# Side-chain replacements in a minibinder against a DUF551 protein

A tyrosine of the target lay against an isoleucine, a leucine and a proline of the starting binder, in a site that mixed aromatic rings with charged loops. The target was a DUF551 domain-containing protein from Lachnospiraceae, or possibly one domain of it, and the binder was a 90-residue minibinder. All structures were computed, and every statement about binding was inferred from them without any measurement.

Target sequence: MIECMRTVARKPEFGQWIPVSERFPDPETEVLILARRKYRSGGQADIITTAMYENGEMSERDSCWNWVDIEGEWDEENECYIIPKGWWENKHYNPDDVYNNPIDDEVIAWMPLPEPYRE

Starting binder sequence: GLRFIVVIKIEGDLLIARLLIPQSVPRPERPPREVELPLSEFSSDEAAVQAAAEFFLEQVSRSYKRRLEIASIEFDPPDDAYVVTIRRVR

Predicted starting complex, target first:
Amino acid sequence: MIECMRTVARKPEFGQWIPVSERFPDPETEVLILARRKYRSGGQADIITTAMYENGEMSERDSCWNWVDIEGEWDEENECYIIPKGWWENKHYNPDDVYNNPIDDEVIAWMPLPEPYRE
Amino acid sequence: GLRFIVVIKIEGDLLIARLLIPQSVPRPERPPREVELPLSEFSSDEAAVQAAAEFFLEQVSRSYKRRLEIASIEFDPPDDAYVVTIRRVR
């Protein structure tokens, strides 16, 4: 029997892009983003990667990510820096190390990460 | 392996290079993080890229008091950037 339309993938949290103009993700939540990269040659491409949005209010001490060498406002109460507003990725330029990389491309939309694969 | 990364992008007449310190460094010294070089001062893009890489090699070597070397300078087409890897001398 051919499956009816009502059983076609209904995964609103995973199959639907949320424009940044509508809302940003919850704090400290890693998401998929769609960003527009403009190349020196004049072309452009859509880049899909994982990222986290920082609204400029999270101290590096309280974040779920490890932060090093960020330039931000000093938080007197926590004696640490406030993570600069923007989109960030944990970038792997090699197998052993992770880097806090600011995303310079224009982030257009985001969606929640899928649930982990289950055996 | 402790590796520092310099990401180098060229925008118009400017080379912009940013130092990334690996998260595995628990209390990094704070070397300069970014430098901008006018391309007109160099004979080629590659010469400017080499200069930026050597600048950060010196700064990071001084800050961490370690003998470091440039392990590679590679253009990464997806990122439209040169990626410099700086590591400890073996």

Each trial changed the best design so far, called the working design, and was compared with it. Replaced residues always belonged to the binder, and the partners named for them belonged to the target.

## Trial 1: I5V and Q23W

Ile5, in the binder's first strand, packed against Tyr93 and Tyr99. Gln23, in a loop, hydrogen-bonded to Asn66, Asn90 and Val98 and lay against Val68 and Asn100. For this variant, the interface was predicted to bind worse, and both replacements were dropped.

Val5 still reached both tyrosines. Trp23 gained contact with Trp65 and a hydrogen bond to Asn100, but lost Asn90, Val68 and one bond to Asn66. A slim amide may have suited this polar spot better than an indole, although the smaller valine could also have contributed.

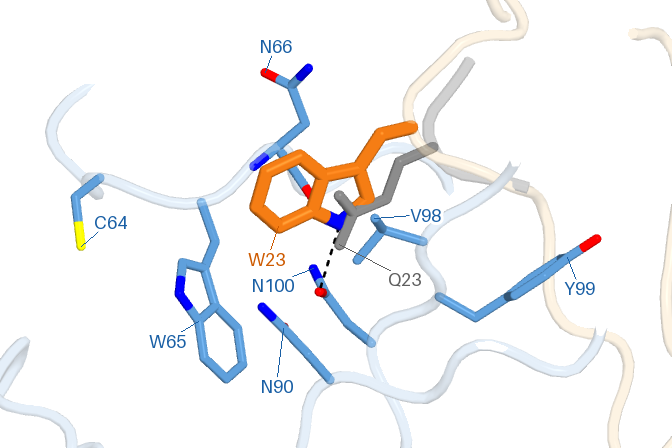
Q23W beside target Trp65, Asn66, Asn90 and Asn100, with the old side chain gray, the new one orange and target residues blue. Each close-up shows one of several predicted models, with close polar atoms joined by dashes; the text goes by what most predictions agree on, which may be fewer bonds.

## Trial 2: R3K and R33K

Both arginines sat in loops. Arg3 touched Asn94, formed a salt bridge with Asp96 and bonded through its backbone to Tyr99, while Arg33 paired with Asp69 and lay against Glu71. Under these replacements, the modelled interface became stronger, and both entered the working design.

Lys3 kept only the backbone bond. Lys33 retained the salt bridge, a hydrogen bond to the Asp69 backbone and the Glu71 contact, so a positive charge still faced this acidic loop. The contacts did not explain the gain, and neither lysine could be credited alone.

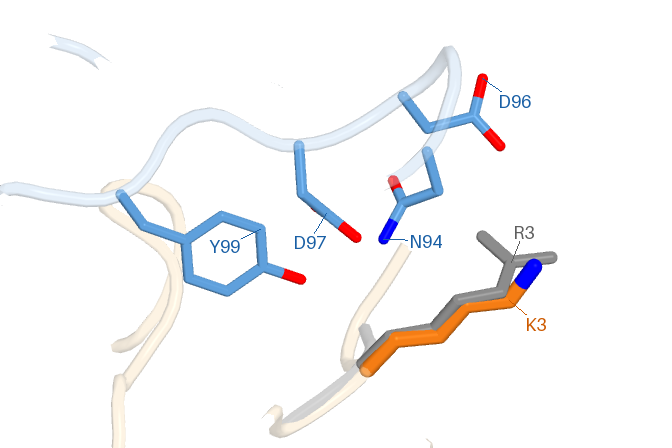
R3K near target Asn94, Asp96, Asp97 and Tyr99.

## Trial 3: I21V

Ile21, in the loop after the second strand, rested on Asp69 and bonded to it through the backbone. Carrying I21V, the binder was predicted to be about as strong as the working design, which kept its isoleucine.

Val21 held the packing without the hydrogen bond. A slightly smaller branched, nonpolar side chain apparently served as well.

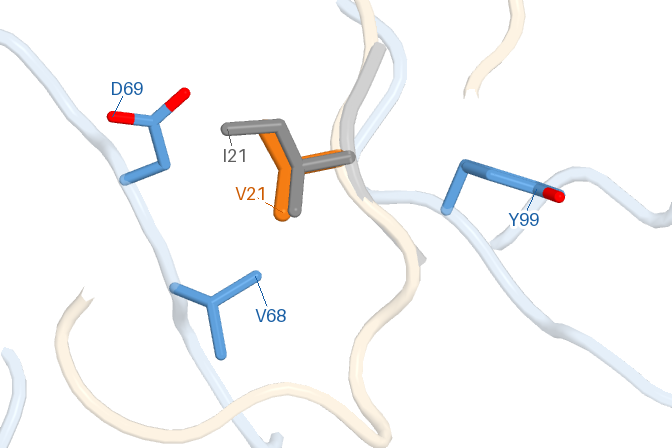
I21V near target Val68, Asp69 and Tyr99.

## Trial 4: I5K and L20I

Ile5 and Leu20, on the first and second strands, both packed against Tyr93 and Tyr99. Judged against the working design, the pair conferred greatly diminished predicted binding and was discarded.

The variant could not be placed on the target with confidence. Lysine probably brought an unwelcome charge into a nonpolar patch, and isoleucine's earlier branch point may also have altered the fit.

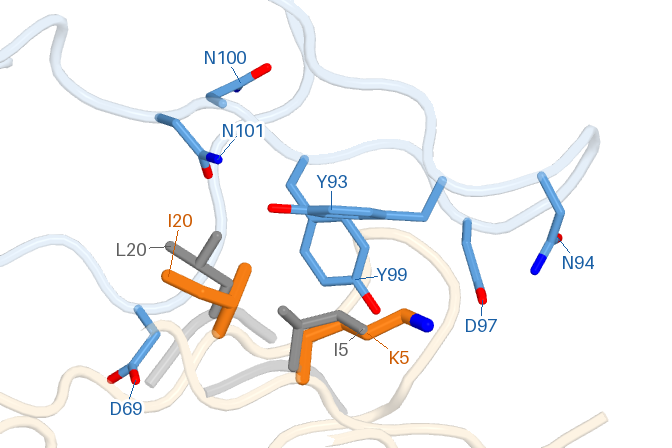
I5K and L20I near target Tyr93 and Tyr99.

## Trial 5: R18L and D79E

Arg18, on the second strand, touched Pro102 and formed a salt bridge with Asp104. Asp79, in a loop, paired with Arg37 and Lys91. In the model, these replacements left affinity about unchanged, and neither was kept.

Leu18 stayed on Pro102 but could not pair with Asp104. Glu79 gave up Arg37, kept Lys91, and both packed against and hydrogen-bonded to Tyr93. A loss at one position may have cancelled a gain at the other.

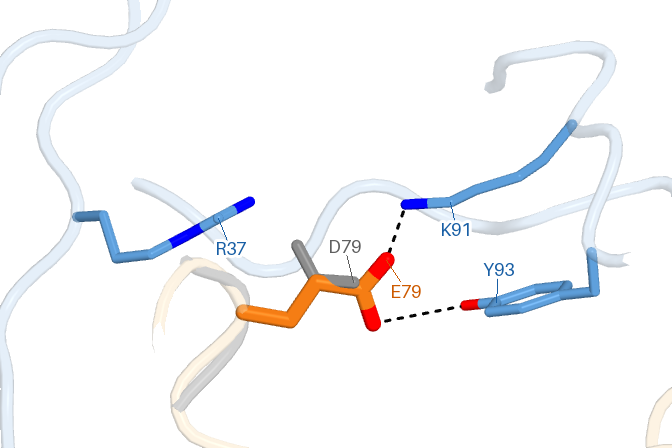
D79E among target Arg37, Lys91 and Tyr93.

## Trial 6: I21N

Ile21 met Asp69 through both packing and a backbone hydrogen bond. For the I21N variant, the interface was predicted to bind far worse, so isoleucine stayed.

No reliable binding arrangement emerged. Since valine had been tolerated, the polarity of asparagine was a likelier cause than its size, perhaps because the position helped to hold the binder's loop in shape.

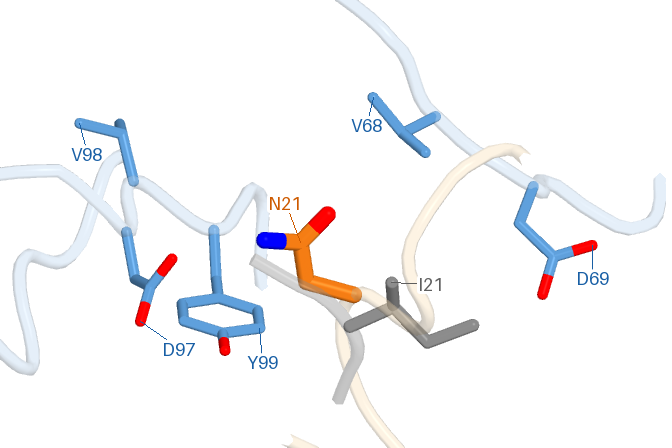
I21N near target Val68, Asp69 and Tyr99.

## Trial 7: D79E

Asp79, which paired with Arg37 and Lys91, was this time replaced on its own. Under D79E, the computed interface became stronger, and the replacement was carried forward.

Glu79 kept the Lys91 salt bridge and traded Arg37 for a hydrogen bond to Tyr93. Its extra methylene plausibly gave the carboxylate a better reach. The result also suggested that R18L had offset this benefit in trial 5.

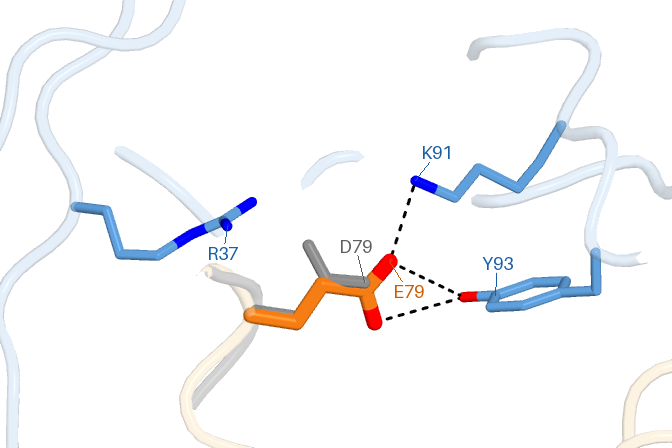
D79E with target Arg37, Lys91 and Tyr93.

## Trial 8: G1Y and I21K

Gly1, at the binder's N-terminus, only grazed Asp97, and Ile21 rested on Asp69. Carrying both replacements, the binder was predicted to be far weaker than the working design, and the variant was set aside.

Tyr1 brushed Asp96 and Asp97. Lys21 formed a salt bridge with Asp69, while binder Asp80 lost one with target Arg40. The new charge pair may not have repaid the loss of a nonpolar residue at position 21, in line with I21N, though G1Y could have shared the responsibility.

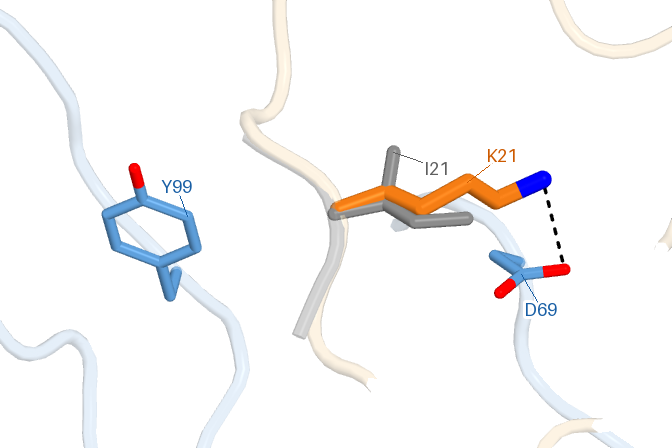
I21K beside target Asp69 and Tyr99.

## Trial 9: P78R and V89A

Pro78, in a loop, bonded through its backbone to Arg37 and Tyr39. Val89, near the C-terminus, had no consistent contact with the target. Judged against the working design, the pair conferred improved predicted binding, and both were adopted.

Arg78 made the same backbone bonds, and Ala89 likewise had no lasting partner. Elsewhere, binder Arg30 gained a hydrogen bond to the backbone of target Ile70. An indirect adjustment seemed possible, but the local contacts offered no explanation.

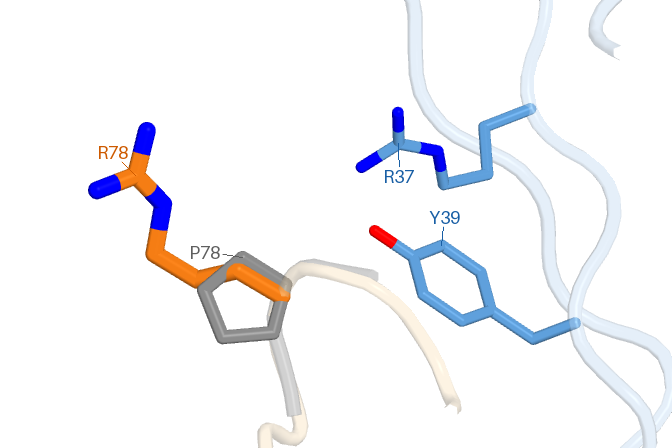
P78R beside target Arg37 and Tyr39.

## Trial 10: L20F and K33F

Leu20 lay against Tyr93 and Tyr99, and Lys33 paired with Asp69 while touching Glu71. According to the model, the two phenylalanines sharply lowered affinity, and the working design stood.

Phe20 kept Tyr99 but left Tyr93 for Asn101 and Pro102. Phe33 lay on the two acidic residues without a salt bridge, and binder Gln23 lost its Val68 contact and a bond to Asn66, despite gaining one to Asn100. Excess bulk at position 20, lost charge at 33, or both could have been responsible.

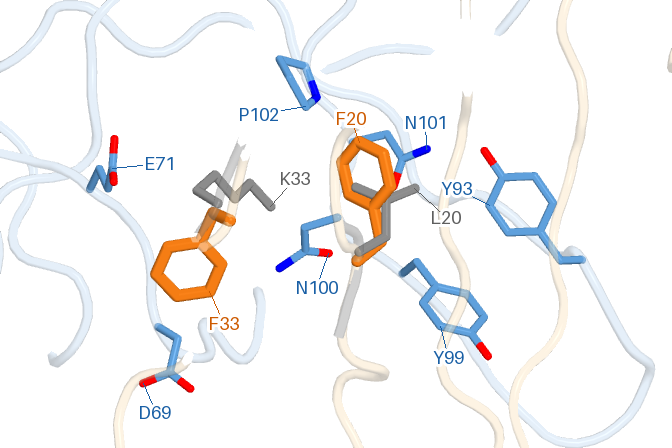
L20F and K33F with target Asp69, Glu71, Tyr93, Tyr99 and Pro102.

## Trial 11: R27M

Arg27, in a loop, formed a salt bridge with Glu60, bonded to the Trp67 backbone and touched Val68. For the R27M variant, the interface was predicted to bind about the same, and arginine was retained.

Met27 made no persistent contact, while binder Arg30 gained a salt bridge with target Asp69. That may have compensated, or the original contacts may have been worth little, as is common for solvent-exposed charge pairs.

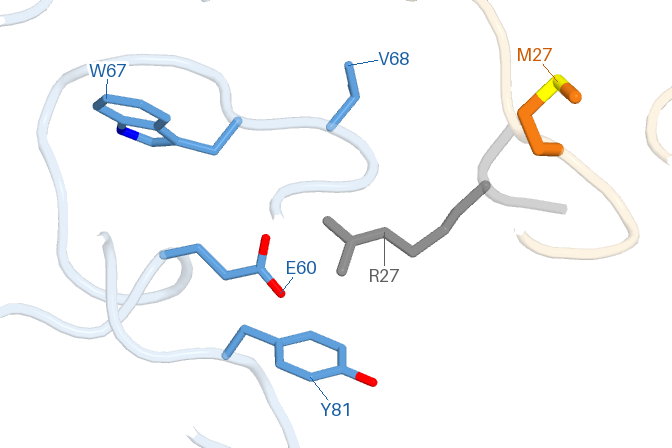
R27M near target Glu60, Trp67, Val68 and Tyr81.

## Trial 12: L2Y and R30Y

Both positions lay in loops, where Leu2 skimmed Asp97 and Arg30 bonded to the Ile70 backbone. Under these replacements, the modelled interface became neither clearly stronger nor weaker, and neither was taken up.

Tyr2 found no regular partner, Tyr30 settled against Glu71, and binder Ser24 gained a hydrogen bond to target Asp97. These looked like roughly even exchanges at the edge of the site.

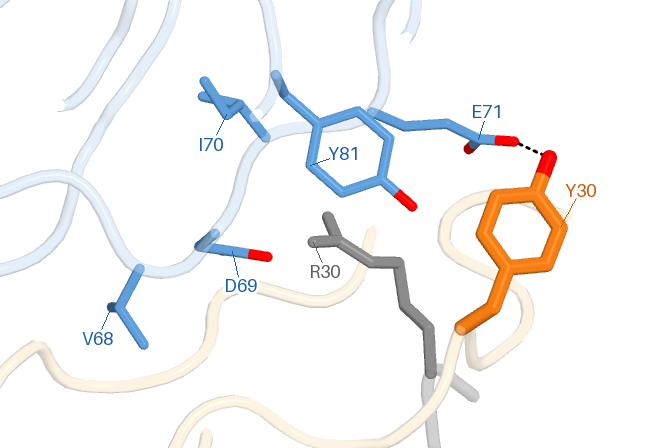
R30Y near target Asp69, Ile70 and Glu71.

## Trial 13: G1E and E79D

Gly1 lightly touched Asp96 and Asp97, and Glu79 paired with Lys91. Carrying these replacements, the binder was predicted to be weaker than the working design, so both were rejected.

Asp79 paired with Arg37 as well as Lys91, yet the decline agreed with the preference for glutamate in trial 7. Glu1 also put a negative charge near Asp97, which may have added to the cost.

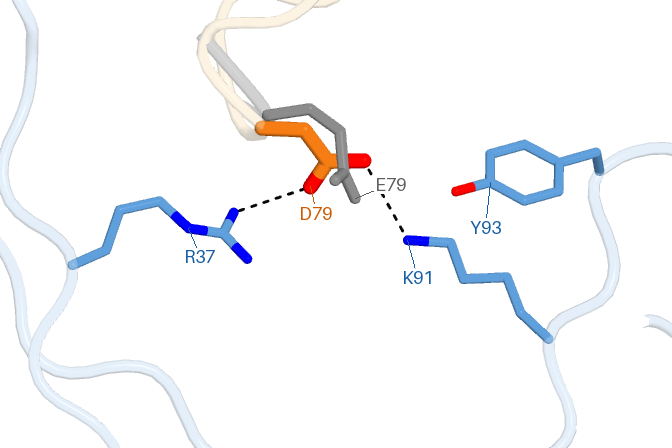
E79D among target Arg37, Lys91 and Tyr93.

## Trial 14: L19Y

Leu19, on the second strand, made only a glancing contact with Asp69. Judged against the working design, L19Y conferred greatly diminished predicted binding, and leucine remained.

Tyr19 hardly touched Asp69 either, but nearby contacts shifted, and binder Ile21 lost its backbone bond to that residue. Leu19 may have mattered mainly to the binder's own packing, which a larger ring could have disturbed.

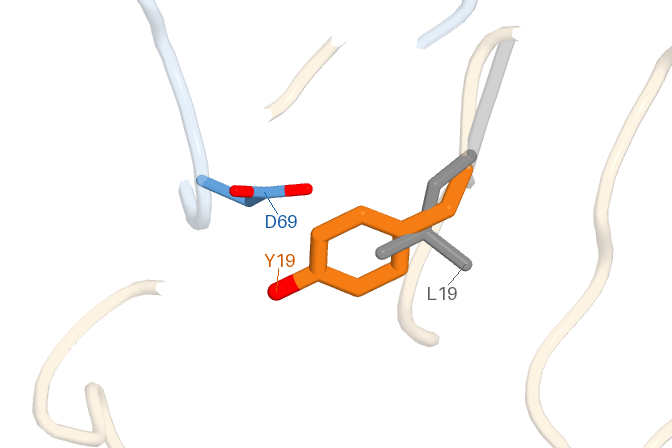
L19Y beside target Asp69.

## Trial 15: L19E and D80V

Leu19 sat at the fringe of Asp69. Asp80, on the fifth strand, lay against Tyr39 and bonded to the Arg40 backbone. In the model, the pair severely lowered affinity, and it was not carried forward.

The prediction did not settle on a dependable complex. Glutamate may have disrupted the packing that leucine supplied, and valine's side chain could not accept a hydrogen bond from Arg40. The two effects could not be separated.

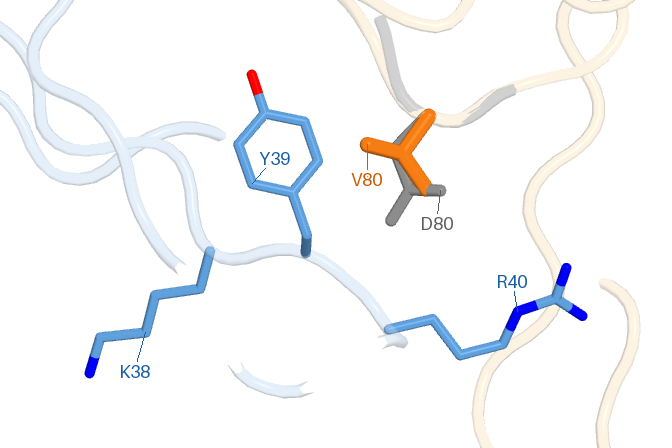
D80V, laid onto the working design's pose, near target Lys38, Tyr39 and Arg40.

## Trial 16: L2N and P22F

Leu2 just reached Asp97, while Pro22, in a loop, packed against Asp97 and Tyr99. For this variant, the interface was predicted to bind far worse, and both replacements were discarded.

The binder's position on the target was too uncertain to assign contacts. Losing the compact, rigid proline beside Gln23 was the more plausible cause, since position 2 had tolerated tyrosine, but asparagine was never tested alone.

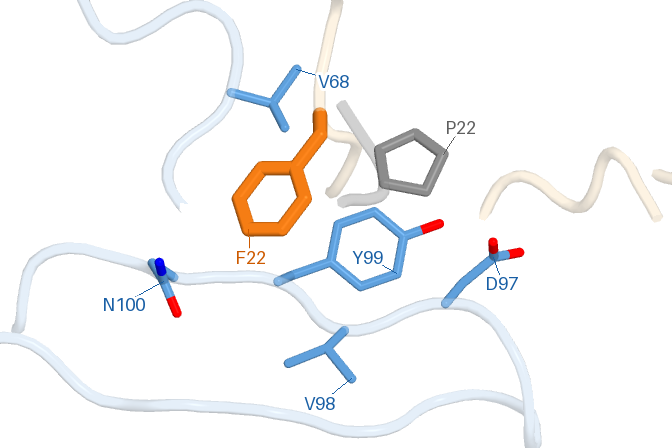
P22F near target Asp97, Val98 and Tyr99.

## Trial 17: L2P

Leu2, in the N-terminal loop, had only its marginal contact with Asp97. Under L2P, the computed interface became stronger, and proline joined the working design.

Pro2 touched Asp97 just as lightly. Binder Arg27 gained contact with target Tyr81 but lost its bond to Trp67, and binder Asp45 lost its salt bridge with target Arg40. Proline may have stiffened the terminus, though the contacts gave no clear reason for the gain.

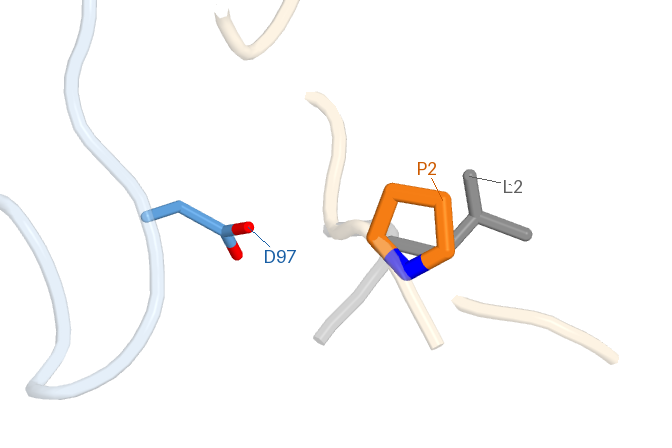
L2P beside target Asp97.

## The final design

The best design overall carried L2P, R3K, R33K, P78R, D79E and V89A. It was predicted to bind far better than the starting design, with a confidently modelled interface.

Final binder sequence: GPKFIVVIKIEGDLLIARLLIPQSVPRPERPPKEVELPLSEFSSDEAAVQAAAEFFLEQVSRSYKRRLEIASIEFDPREDAYVVTIRRAR

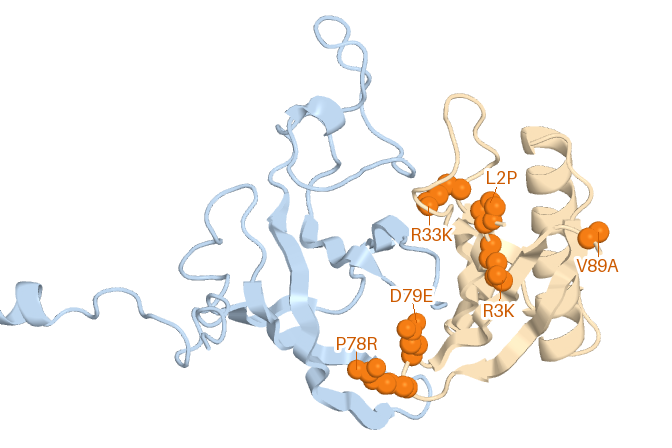
The whole final complex, with the target pale blue, the binder pale orange and side chains that differ from the start shown as orange spheres.

## What the predictions favored

The predictions favored a nonpolar surface over target Tyr93 and Tyr99, supplied by binder Ile5, Val7, Leu20, Pro22 and Val83. Beside it, they favored leucine at binder position 19, isoleucine or valine at 21, and glutamine at 23 to bond with target Asn66, Asn90 and Val98.

Complementary charges surrounded this patch. Binder Lys9 and Arg18 faced target Asp104, binder Lys33 faced target Asp69, and binder Asp80 faced target Arg40. The clearest polar preference was glutamate over aspartate at binder position 79, within reach of target Lys91 and Tyr93. Proline was favored at binder position 2, whereas positions 27 and 30 appeared permissive.

The changes to avoid were a polar residue at binder position 21 and tyrosine at 19. On the weaker evidence of paired replacements, the predictions also disfavored a charge at 5 or 19, aromatic bulk at 20, 22 or 23, and removal of the charge at 18, 33 or 80.